# Reading an antibody interface on a Dabb family protein

The surface covered by this antibody was a helical face of a Dabb family protein from Mycetocola, where hydrophobic side chains lay among charged ones. The binder was an Fv, made of heavy-chain (HC) and light-chain (LC) variable domains.

Target sequence: MTVRHFVTWKLAAEDAATRAADAEGIRTNLEALVGVVPGLRALSVHANTLYPENNWDIILESELDDAEALAAYQVHPEHLKVVEYVKPRVTERASIDFAV

Starting Fv: VH: EVKLHQSGAELVNPGASVKISCKAPGYTFGENVREWVKQRPGHGLEWIGEIFPEYGVTNYNEKFKDKATFTADTSSNTAYMQLSSLTSDDSAVYYCAKDLFKYWGQGTTVTVSS VL: DIELTQSPSSMYASLGERVTITCKASQDVKYFFNWFQQKPGKSPKTLIYHADTLADGVPSRFSGSGSGQDYSLIISSLEFEDMGIYYCLQSFGTPSTFGGGTKLELK

The predicted pose of the binder on its target:
């Protein structure tokens, strides 16, 4: 069963220019994992454009072959390098995973 | 300035093992990746592999997977590399690095006698 | 393996001169790209990480540029202390790989 993996974050930076640069860097680094990490079918990252006072800042949406592929993705060295890029640039993280 | 401190030079016999330590300062998130590099004159720099201490994940260069073993102690911010079955080809300067090569250690010279 | 082709392999430059060293990757390495300096008998010292971020304590005459496959290290006005060997490296793929180095000597 295919698995959908969603993650949302709040950016750490306060100034608009740094926030935009960090969002773009997070997007490009995460999207680069497609074709590198086995079983990762698709991954896209989007910045929030509405209701900034209420909404979180960034969402990742991805699709993996199955639950085993998601588990392998979480600890894949290339993914971990991206995690280390993302962590200092965000303050909060939430995620939802489900099978389809 | 962040400085990584490596253990001292080693003079060892062929077939022996050595364990090199690499200690980072005790500040910030100690979850950053640690990398190991071999440098010999005429052979350039070679990546041996890396360890992600927070996750307990290691990633070895295929060339070194039967030579090197990585461990880490997160409570002391120290990473270790053990080199086994030493030969003269293992004589080199070994560097550790941190945070995707943002910081480097001072190097550890290993000399394998014959 | 991702190959890094560094140019030139050596060069002479005068004090105050603008120096450019280039590095071409065999594939896109995103932000996982560093420049470091190594002086004889010394350990490496990172100058630039994440392609264009100046490392702490590195003089502002150093800058990095580029993206994708093409990267440059620039020294805007050469100082005597800048003599040494410069390397590029990528940490995007496994294995991480290094350029062949550029030896920078005073003219």
């Amino acid at each position: 069963m295919t698995v959908r993996h969603f993650v949302t974050w709040k950016l750490a930076a306060e100034d608009a220019a740094t926030r935009a640069a960090d969002a773009e860097g997070i997007r490009t680094n995460l999207e680069a994992l497609v074709g590198v990490v086995p079983g990762l079918r698709a991954l896209s990252v989007h910045a929030n454009t509405l209701y900034p006072e209420n909404n979180w800042d960034i969402i990742l949406e991805s699709e993996l072959d199955d639950a085993e592929a998601l588990a392998a993705y979480q600890v894949h060295p290339e993914h971990l390098k991206v995690v280390e890029y993302v962590k200092p640039r965000v303050t909060e993280r939430a995620s939802i995973d489900f099978a389809v | 300035e962040v400085k990584l401190h490596q253990s001292g030079a080693e003079l060892v016999n062929p077939g022996a093992s050595v364990k090199i330590s690499c200690k980072a300062p005790g500040y910030t998130f100690g979850e950053n990746v640690r990398e190991w590099v071999k440098q010999r004159p005429g052979h350039g720099l070679e990546w041996i592999g890396e360890i992600f201490p927070e996750y307990g994940v290691t990633n070895y260069n295929e060339k070194f997977k039967d030579k090197a073993t990585f461990t880490a102690d997160t409570s002391s911010n120290t990473a270790y590399m053990q080199l086994s079955s030493l030969t003269s080809d293992d004589s080199a300067v070994y560097y550790c690095a941190k945070d995707l090569f943002k910081y480097w250690g001072q190097g550890t010279t290993v000399t394998v006698s014959s | 393996d991702i190959e890094l082709t560094q140019s030139p392999s050596s060069m002479y430059a005068s004090l105050g001169e603008r120096v450019t060293i280039t590095c071409k990757a065999s594939q896109d390495v995103k932000y996982f790209f560093n420049w470091f300096q190594q002086k004889p008998g010394k350990s490496p010292k990172t100058l630039i990480y994440h392609a264009d971020t100046l490392a702490d304590g590195v003089p502002s005459r150093f800058s990095g540029s580029g993206s994708g496959q093409d990267y440059s290290l620039i020294i805007s006005s050469l100082e005597f202390e800048d003599m040494g060997i410069y390397y590029c490296l990528q940490s995007f793929g496994t294995p991480s790989t290094f350029g062949g180095g550029t030896k920078l000597e005073l003219k």

All structures were predicted, and each effect came from comparing those models, with nothing measured. Numbering is sequential along each chain, rather than by an antibody scheme. Binder residues carry HC or LC, and unprefixed residues are the target's. Each design was built on and compared with the working design, the best one so far.

## CDR-H2 and the patch around Leu80

Should HC E31N + Y55H + V57S be adopted, the prediction ran, the target would be held far more weakly. HC Glu31 had only grazed Glu84 and Lys87, but HC Tyr55 had rested on Leu80, and HC Val57 on Val75 and Leu80. The variant could not be placed reliably, perhaps because more polar side chains covered this hydrophobic patch poorly.

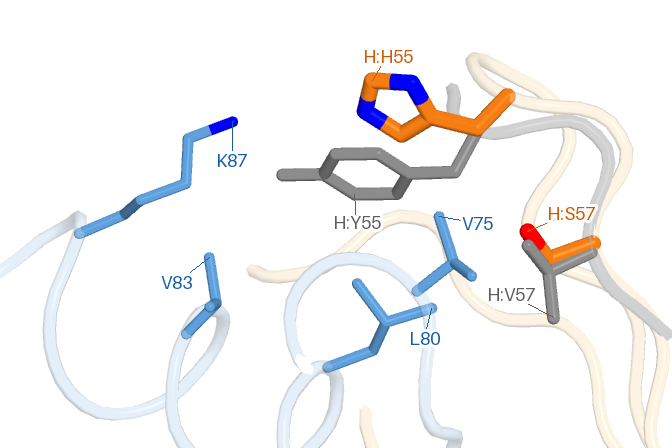
HC Y55H + V57S are overlaid on the earlier pose near Val75 and Leu80, with old side chains gray, new ones orange and target residues blue. Only one of the repeated predictions is pictured each time, with dashes for its possible hydrogen bonds; only those that persist from model to model count as bonds in the text.

Predicted binding after HC F52L + Y55N + V57Y was greatly reduced. HC Phe52 had lain against Pro77, Leu80 and Lys81, beside the other two positions. No dependable pose emerged, so the cost of removing two rings could not be separated from that of adding one elsewhere.

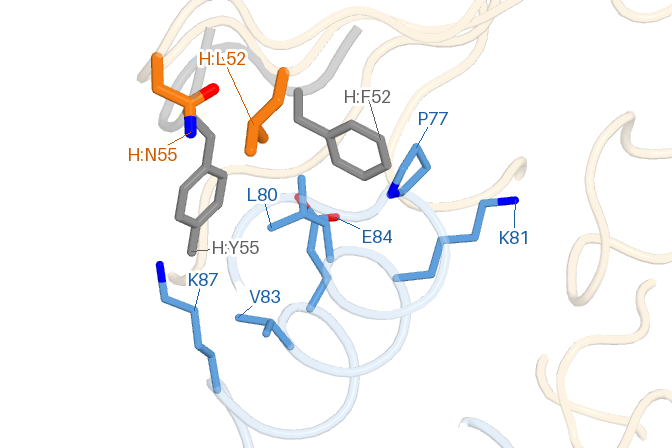
HC F52L + Y55N are overlaid on the earlier pose near Pro77, Leu80 and Lys81.

## CDR-L1 and the surrounding loops

LC F32M was evaluated for its effect on binding, and the computed call was favorable. The phenylalanine had touched Asn29, Lys81 and Val82; methionine kept Asn29 and Lys81 but exchanged Val82 for Tyr85. Its flexible chain may have fitted between the helices better than a rigid ring.

Nearby, LC Lys30 gained a backbone hydrogen bond with Asn29, LC His50 hydrogen-bonded to Arg89, and HC Leu100 shifted from Lys81 to Glu84. Although the salt bridge from HC Glu50 to Lys81 disappeared, this became the working design.

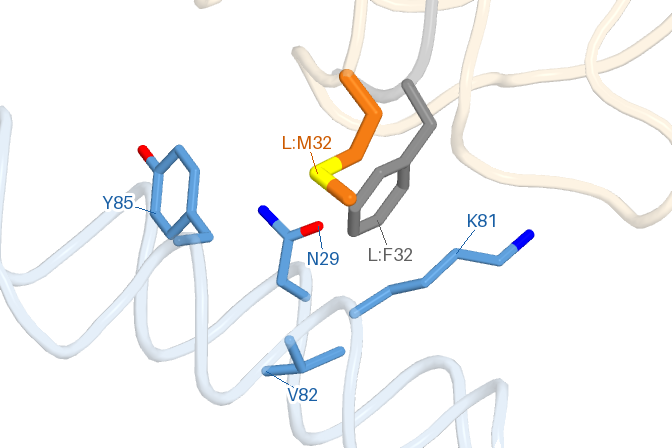
LC F32M is shown with Asn29, Lys81, Val82 and Tyr85.

In the HC E31D + Y55F + LC T53N variant, the modelled hold on the target was stronger. HC Phe55, lacking tyrosine's hydroxyl, reached Val75 as well as Leu80, a natural pairing of nonpolar groups. LC Asn53 hydrogen-bonded to Arg89, which threonine had scarcely reached, while HC Asp31 only brushed Glu84, like its predecessor. LC Tyr31 settled against Glu24, and HC Glu54 lost its salt bridge to Lys87. All three substitutions were carried forward, with their individual shares unknown.

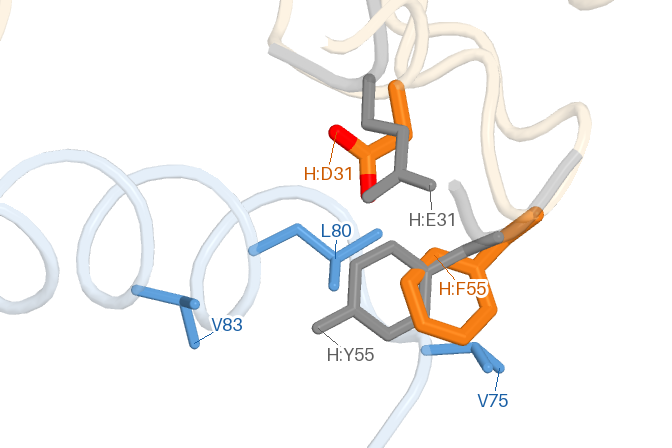
HC Y55F + E31D are shown in a view containing Val75, Leu80 and Val83.

One would have expected HC V33T + F52E + L100P to bind far more weakly than the working design. HC Val33 had met Glu84 through packing and a backbone hydrogen bond, and HC Leu100 had leaned on Glu84 and Tyr85. The variant had no trustworthy pose. A charge replacing the HC Phe52 ring beside Leu80, or a proline constraining CDR-H3, could each have been responsible.

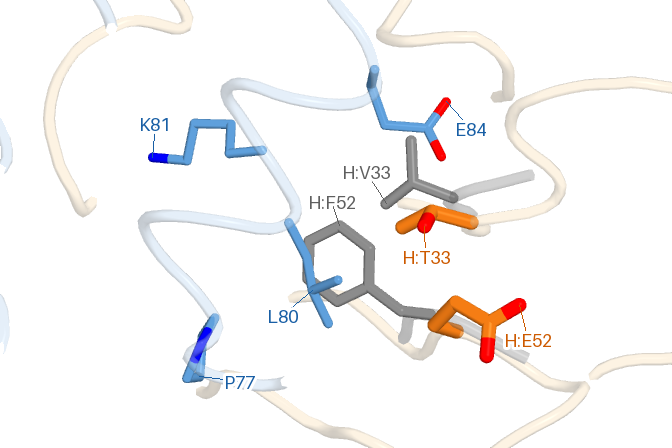
HC F52E + V33T are overlaid on the earlier pose near Pro77, Leu80, Lys81 and Glu84.

With LC K30R + D52H + T94S adopted, the target was predicted to be held more tightly. LC Arg30 kept lysine's contacts with Thr28 and Asn29, added packing on Ala32 and hydrogen-bonded to the Thr28 backbone, an interaction well suited to its guanidinium group. LC Ser94 preserved threonine's hydrogen bonds to Glu78 and Lys81, and LC position 52 made no lasting contact either way. Arginine offered the most visible explanation, but was not tested alone. The trio entered the working design.

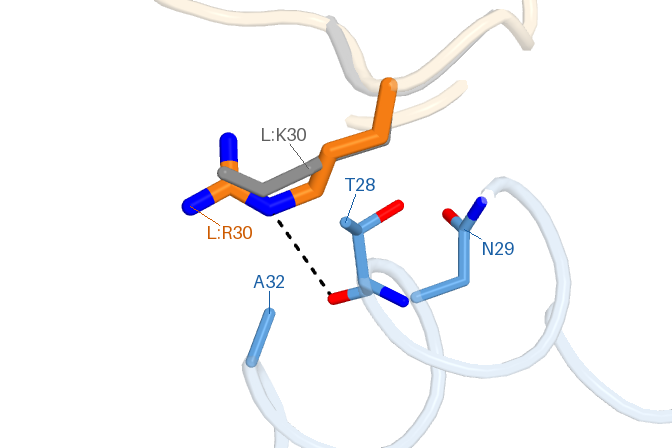
LC K30R is shown with Thr28, Asn29 and Ala32.

## Loops facing the Glu78 to Tyr85 stretch

Computed binding after HC N32S + F52L + LC S94T fell sharply. HC Asn32 had rested against Glu84, and the complex could no longer be modelled with confidence. Threonine at LC position 94 had worked in earlier designs, so suspicion fell on the heavy-chain pair, especially the repeated loss of HC Phe52.

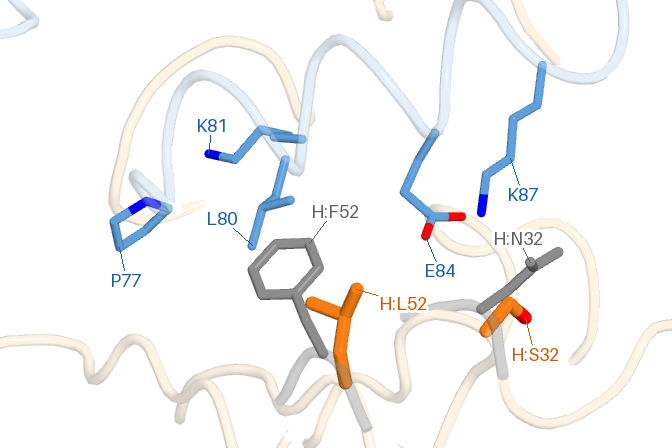
HC F52L + N32S are overlaid on the earlier pose near Pro77, Leu80, Lys81 and Glu84.

HC N32D + F52L + LC R30Q drew a strongly unfavorable binding prediction. Besides removing the same ring, it put a negative charge where HC Asn32 had touched Glu84 and shortened the side chain that had reached the Thr28 backbone. With no reliable pose, these remained possible causes only.

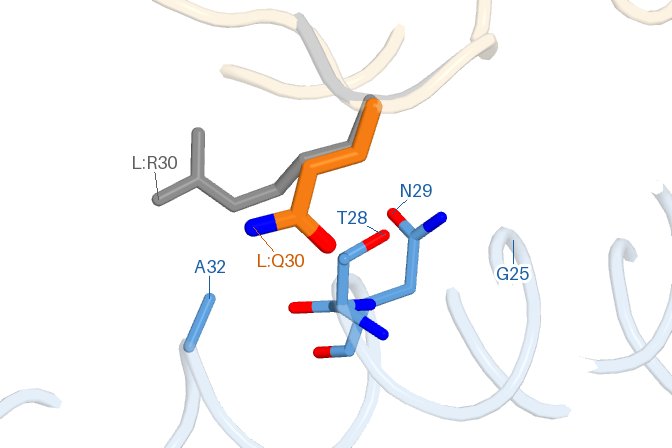
LC R30Q is overlaid on the earlier pose near Thr28, Asn29 and Ala32.

In the LC Y31S + M32Y + S94R variant, the predicted hold was much weaker. LC Tyr31 had covered Glu24, Gly25 and Tyr85, a span too broad for serine. The other substitutions brought bulk to positions already touching Lys81, and arginine also brought a like charge. The model found no convincing placement.

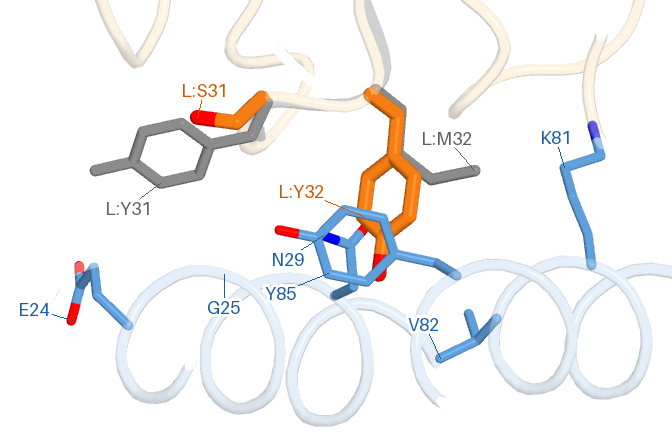
LC M32Y + Y31S are overlaid on the earlier pose near Glu24, Gly25, Asn29, Lys81 and Tyr85.

HC F52M + F55Q + LC H50L would be expected to bind much less tightly than the working design. Both phenylalanines over Leu80 were gone. LC His50 had packed against Tyr85 and Arg89 and hydrogen-bonded to the latter, a bond that leucine's side chain cannot make. The pose was again uncertain.

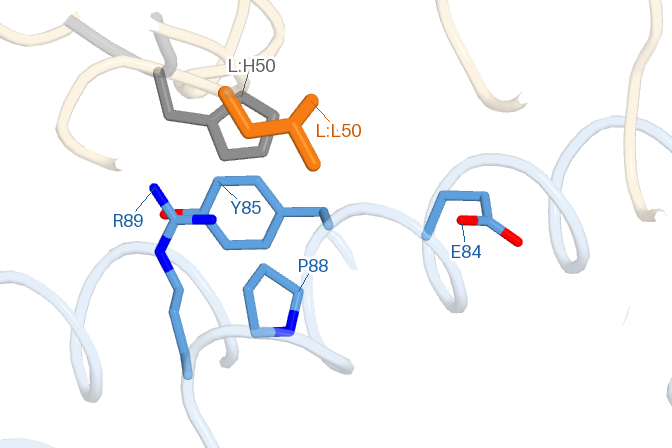
LC H50L is shown with Glu84, Tyr85, Pro88 and Arg89.

## Across the two helical stretches

Were HC N32D + F55Y + LC R30G adopted, the modelled grip would be far weaker. HC Tyr55 still covered Val75 and Leu80, but LC Gly30, with no side chain, lost arginine's hydrogen bonds and hardly reached Thr28 or Asn29. HC Asp32 only skimmed Glu84, possibly through charge repulsion. HC Val33 also lost its backbone bond to Glu84, and HC Leu100 left Tyr85.

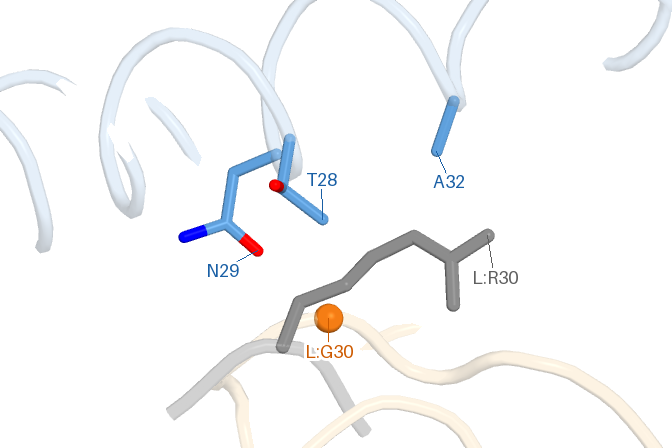
LC R30G is shown with Thr28, Asn29 and Ala32.

Predicted binding after HC F55L + LC S91A + G93S dropped steeply. The pose shifted, and none of the new residues kept a steady contact. The Val75 and Leu80 packing at HC position 55 vanished, as did the backbone hydrogen bond from LC Ser91 to Lys81, which LC Gly93 had also grazed. HC Asn32 and HC Val33 came off Glu84. Alanine retains the backbone atoms, so that lost bond probably reflected repositioning.

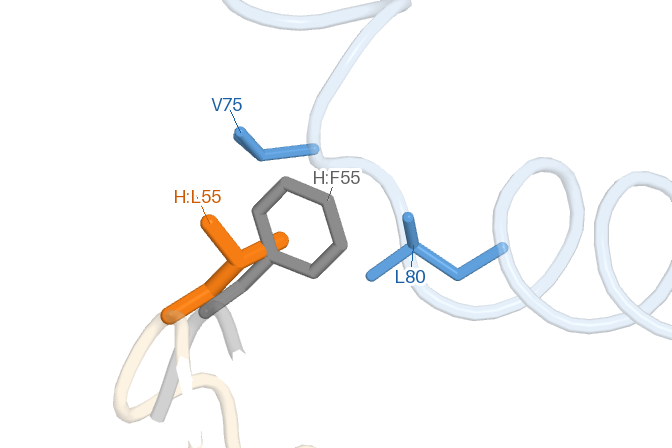
HC F55L is shown with Val75 and Leu80.

For HC N32K + LC R30Y + S91Q, the computed call on binding was strongly unfavorable. HC Lys32 still touched Glu84, and LC Gln91 kept the backbone bond to Lys81. LC Tyr30 preserved arginine's contacts except the hydrogen bond to Thr28. Elsewhere, HC Val33 lost Glu84 and HC Phe52 lost Lys81, suggesting that larger side chains had disturbed their neighbors' fit.

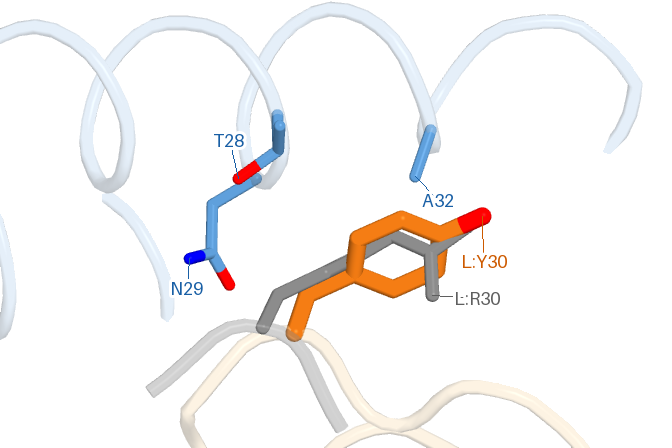
LC R30Y is shown with Thr28, Asn29 and Ala32.

In the LC Y31R variant, the modelled hold was far weaker. Arginine lost Tyr85 and made only glancing contact with Glu24 and Gly25. HC Leu100 also left Tyr85, and LC Arg30 lost its bond to Thr28. A restored salt bridge from HC Glu54 to Lys87 and new HC Phe52 packing on Glu84 did not compensate. This lone substitution suggested that a flat ring served here better than a positive charge, even beside a glutamate.

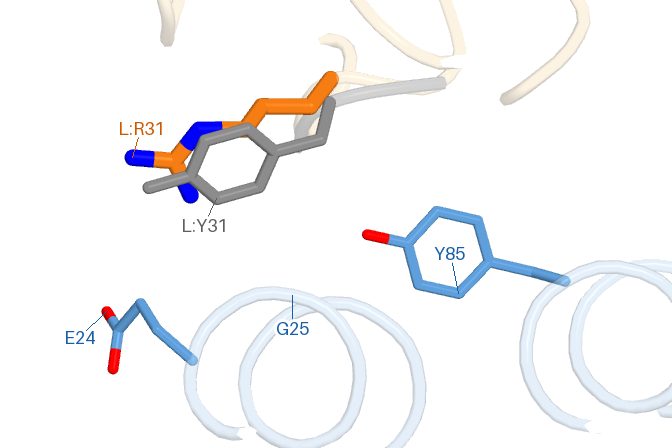
LC Y31R is shown with Glu24, Gly25 and Tyr85.

One would have expected LC R30Y + M32Y + N53G to bind far more weakly than the working design. It removed the side chains that had hydrogen-bonded to Thr28 and Arg89, and returned a ring to methionine's place among Asn29, Lys81 and Tyr85. No credible pose was available to distinguish these effects.

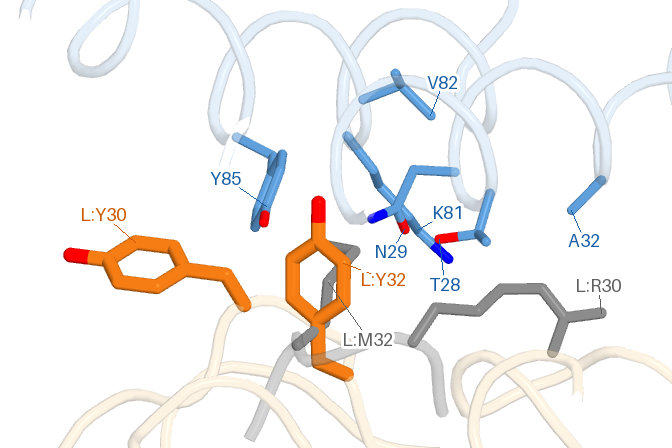
LC M32Y + R30Y are overlaid on the earlier pose near Thr28, Asn29, Lys81 and Tyr85.

## The interface as a whole

The best design carried HC E31D + Y55F and LC K30R + F32M + D52H + T53N + T94S. Its interface was modelled with confidence, and it was predicted to bind far better than the starting Fv.

Final Fv: VH: EVKLHQSGAELVNPGASVKISCKAPGYTFGDNVREWVKQRPGHGLEWIGEIFPEFGVTNYNEKFKDKATFTADTSSNTAYMQLSSLTSDDSAVYYCAKDLFKYWGQGTTVTVSS VL: DIELTQSPSSMYASLGERVTITCKASQDVRYMFNWFQQKPGKSPKTLIYHAHNLADGVPSRFSGSGSGQDYSLIISSLEFEDMGIYYCLQSFGSPSTFGGGTKLELK

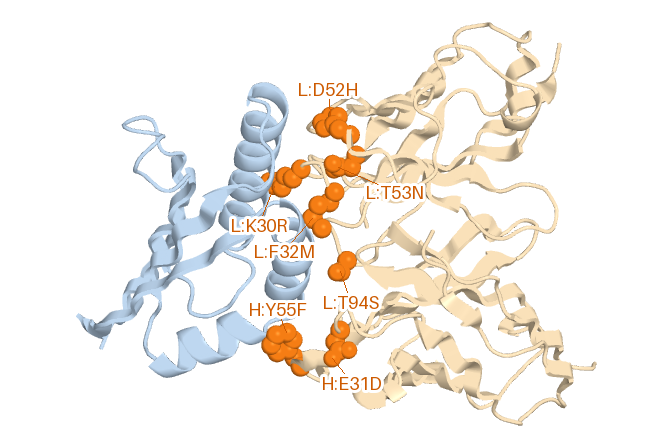
The final complex is shown with the target pale blue, the binder pale orange and side chains that differ from the start as orange spheres.

The predictions favored aromatic cover over Val75, Pro77, Leu80 and Lys81, supplied by HC Phe52 and HC Phe55 with help from HC Val57. Every design replacing HC Phe52 lacked a reliable pose, though each carried other substitutions. Single substitutions gave the clearest preferences: tyrosine over arginine at LC 31, across Glu24, Gly25 and Tyr85, and flexible methionine over phenylalanine at LC 32.

Around this packing, the favored design placed hydrogen-bonding side chains: LC Arg30 at the Thr28 backbone, LC His50 and LC Asn53 at Arg89, and LC Ser94 at Glu78 and Lys81. HC Asn32, HC Val33 and HC Leu100 held Glu84, while the LC Ser91 backbone held Lys81.

With the caution that most substitutions came in groups, the predictions argued against polar replacements over Leu80, added negative charge beside Glu84 and extra bulk around Lys81. They also argued against giving up close packing for a salt bridge.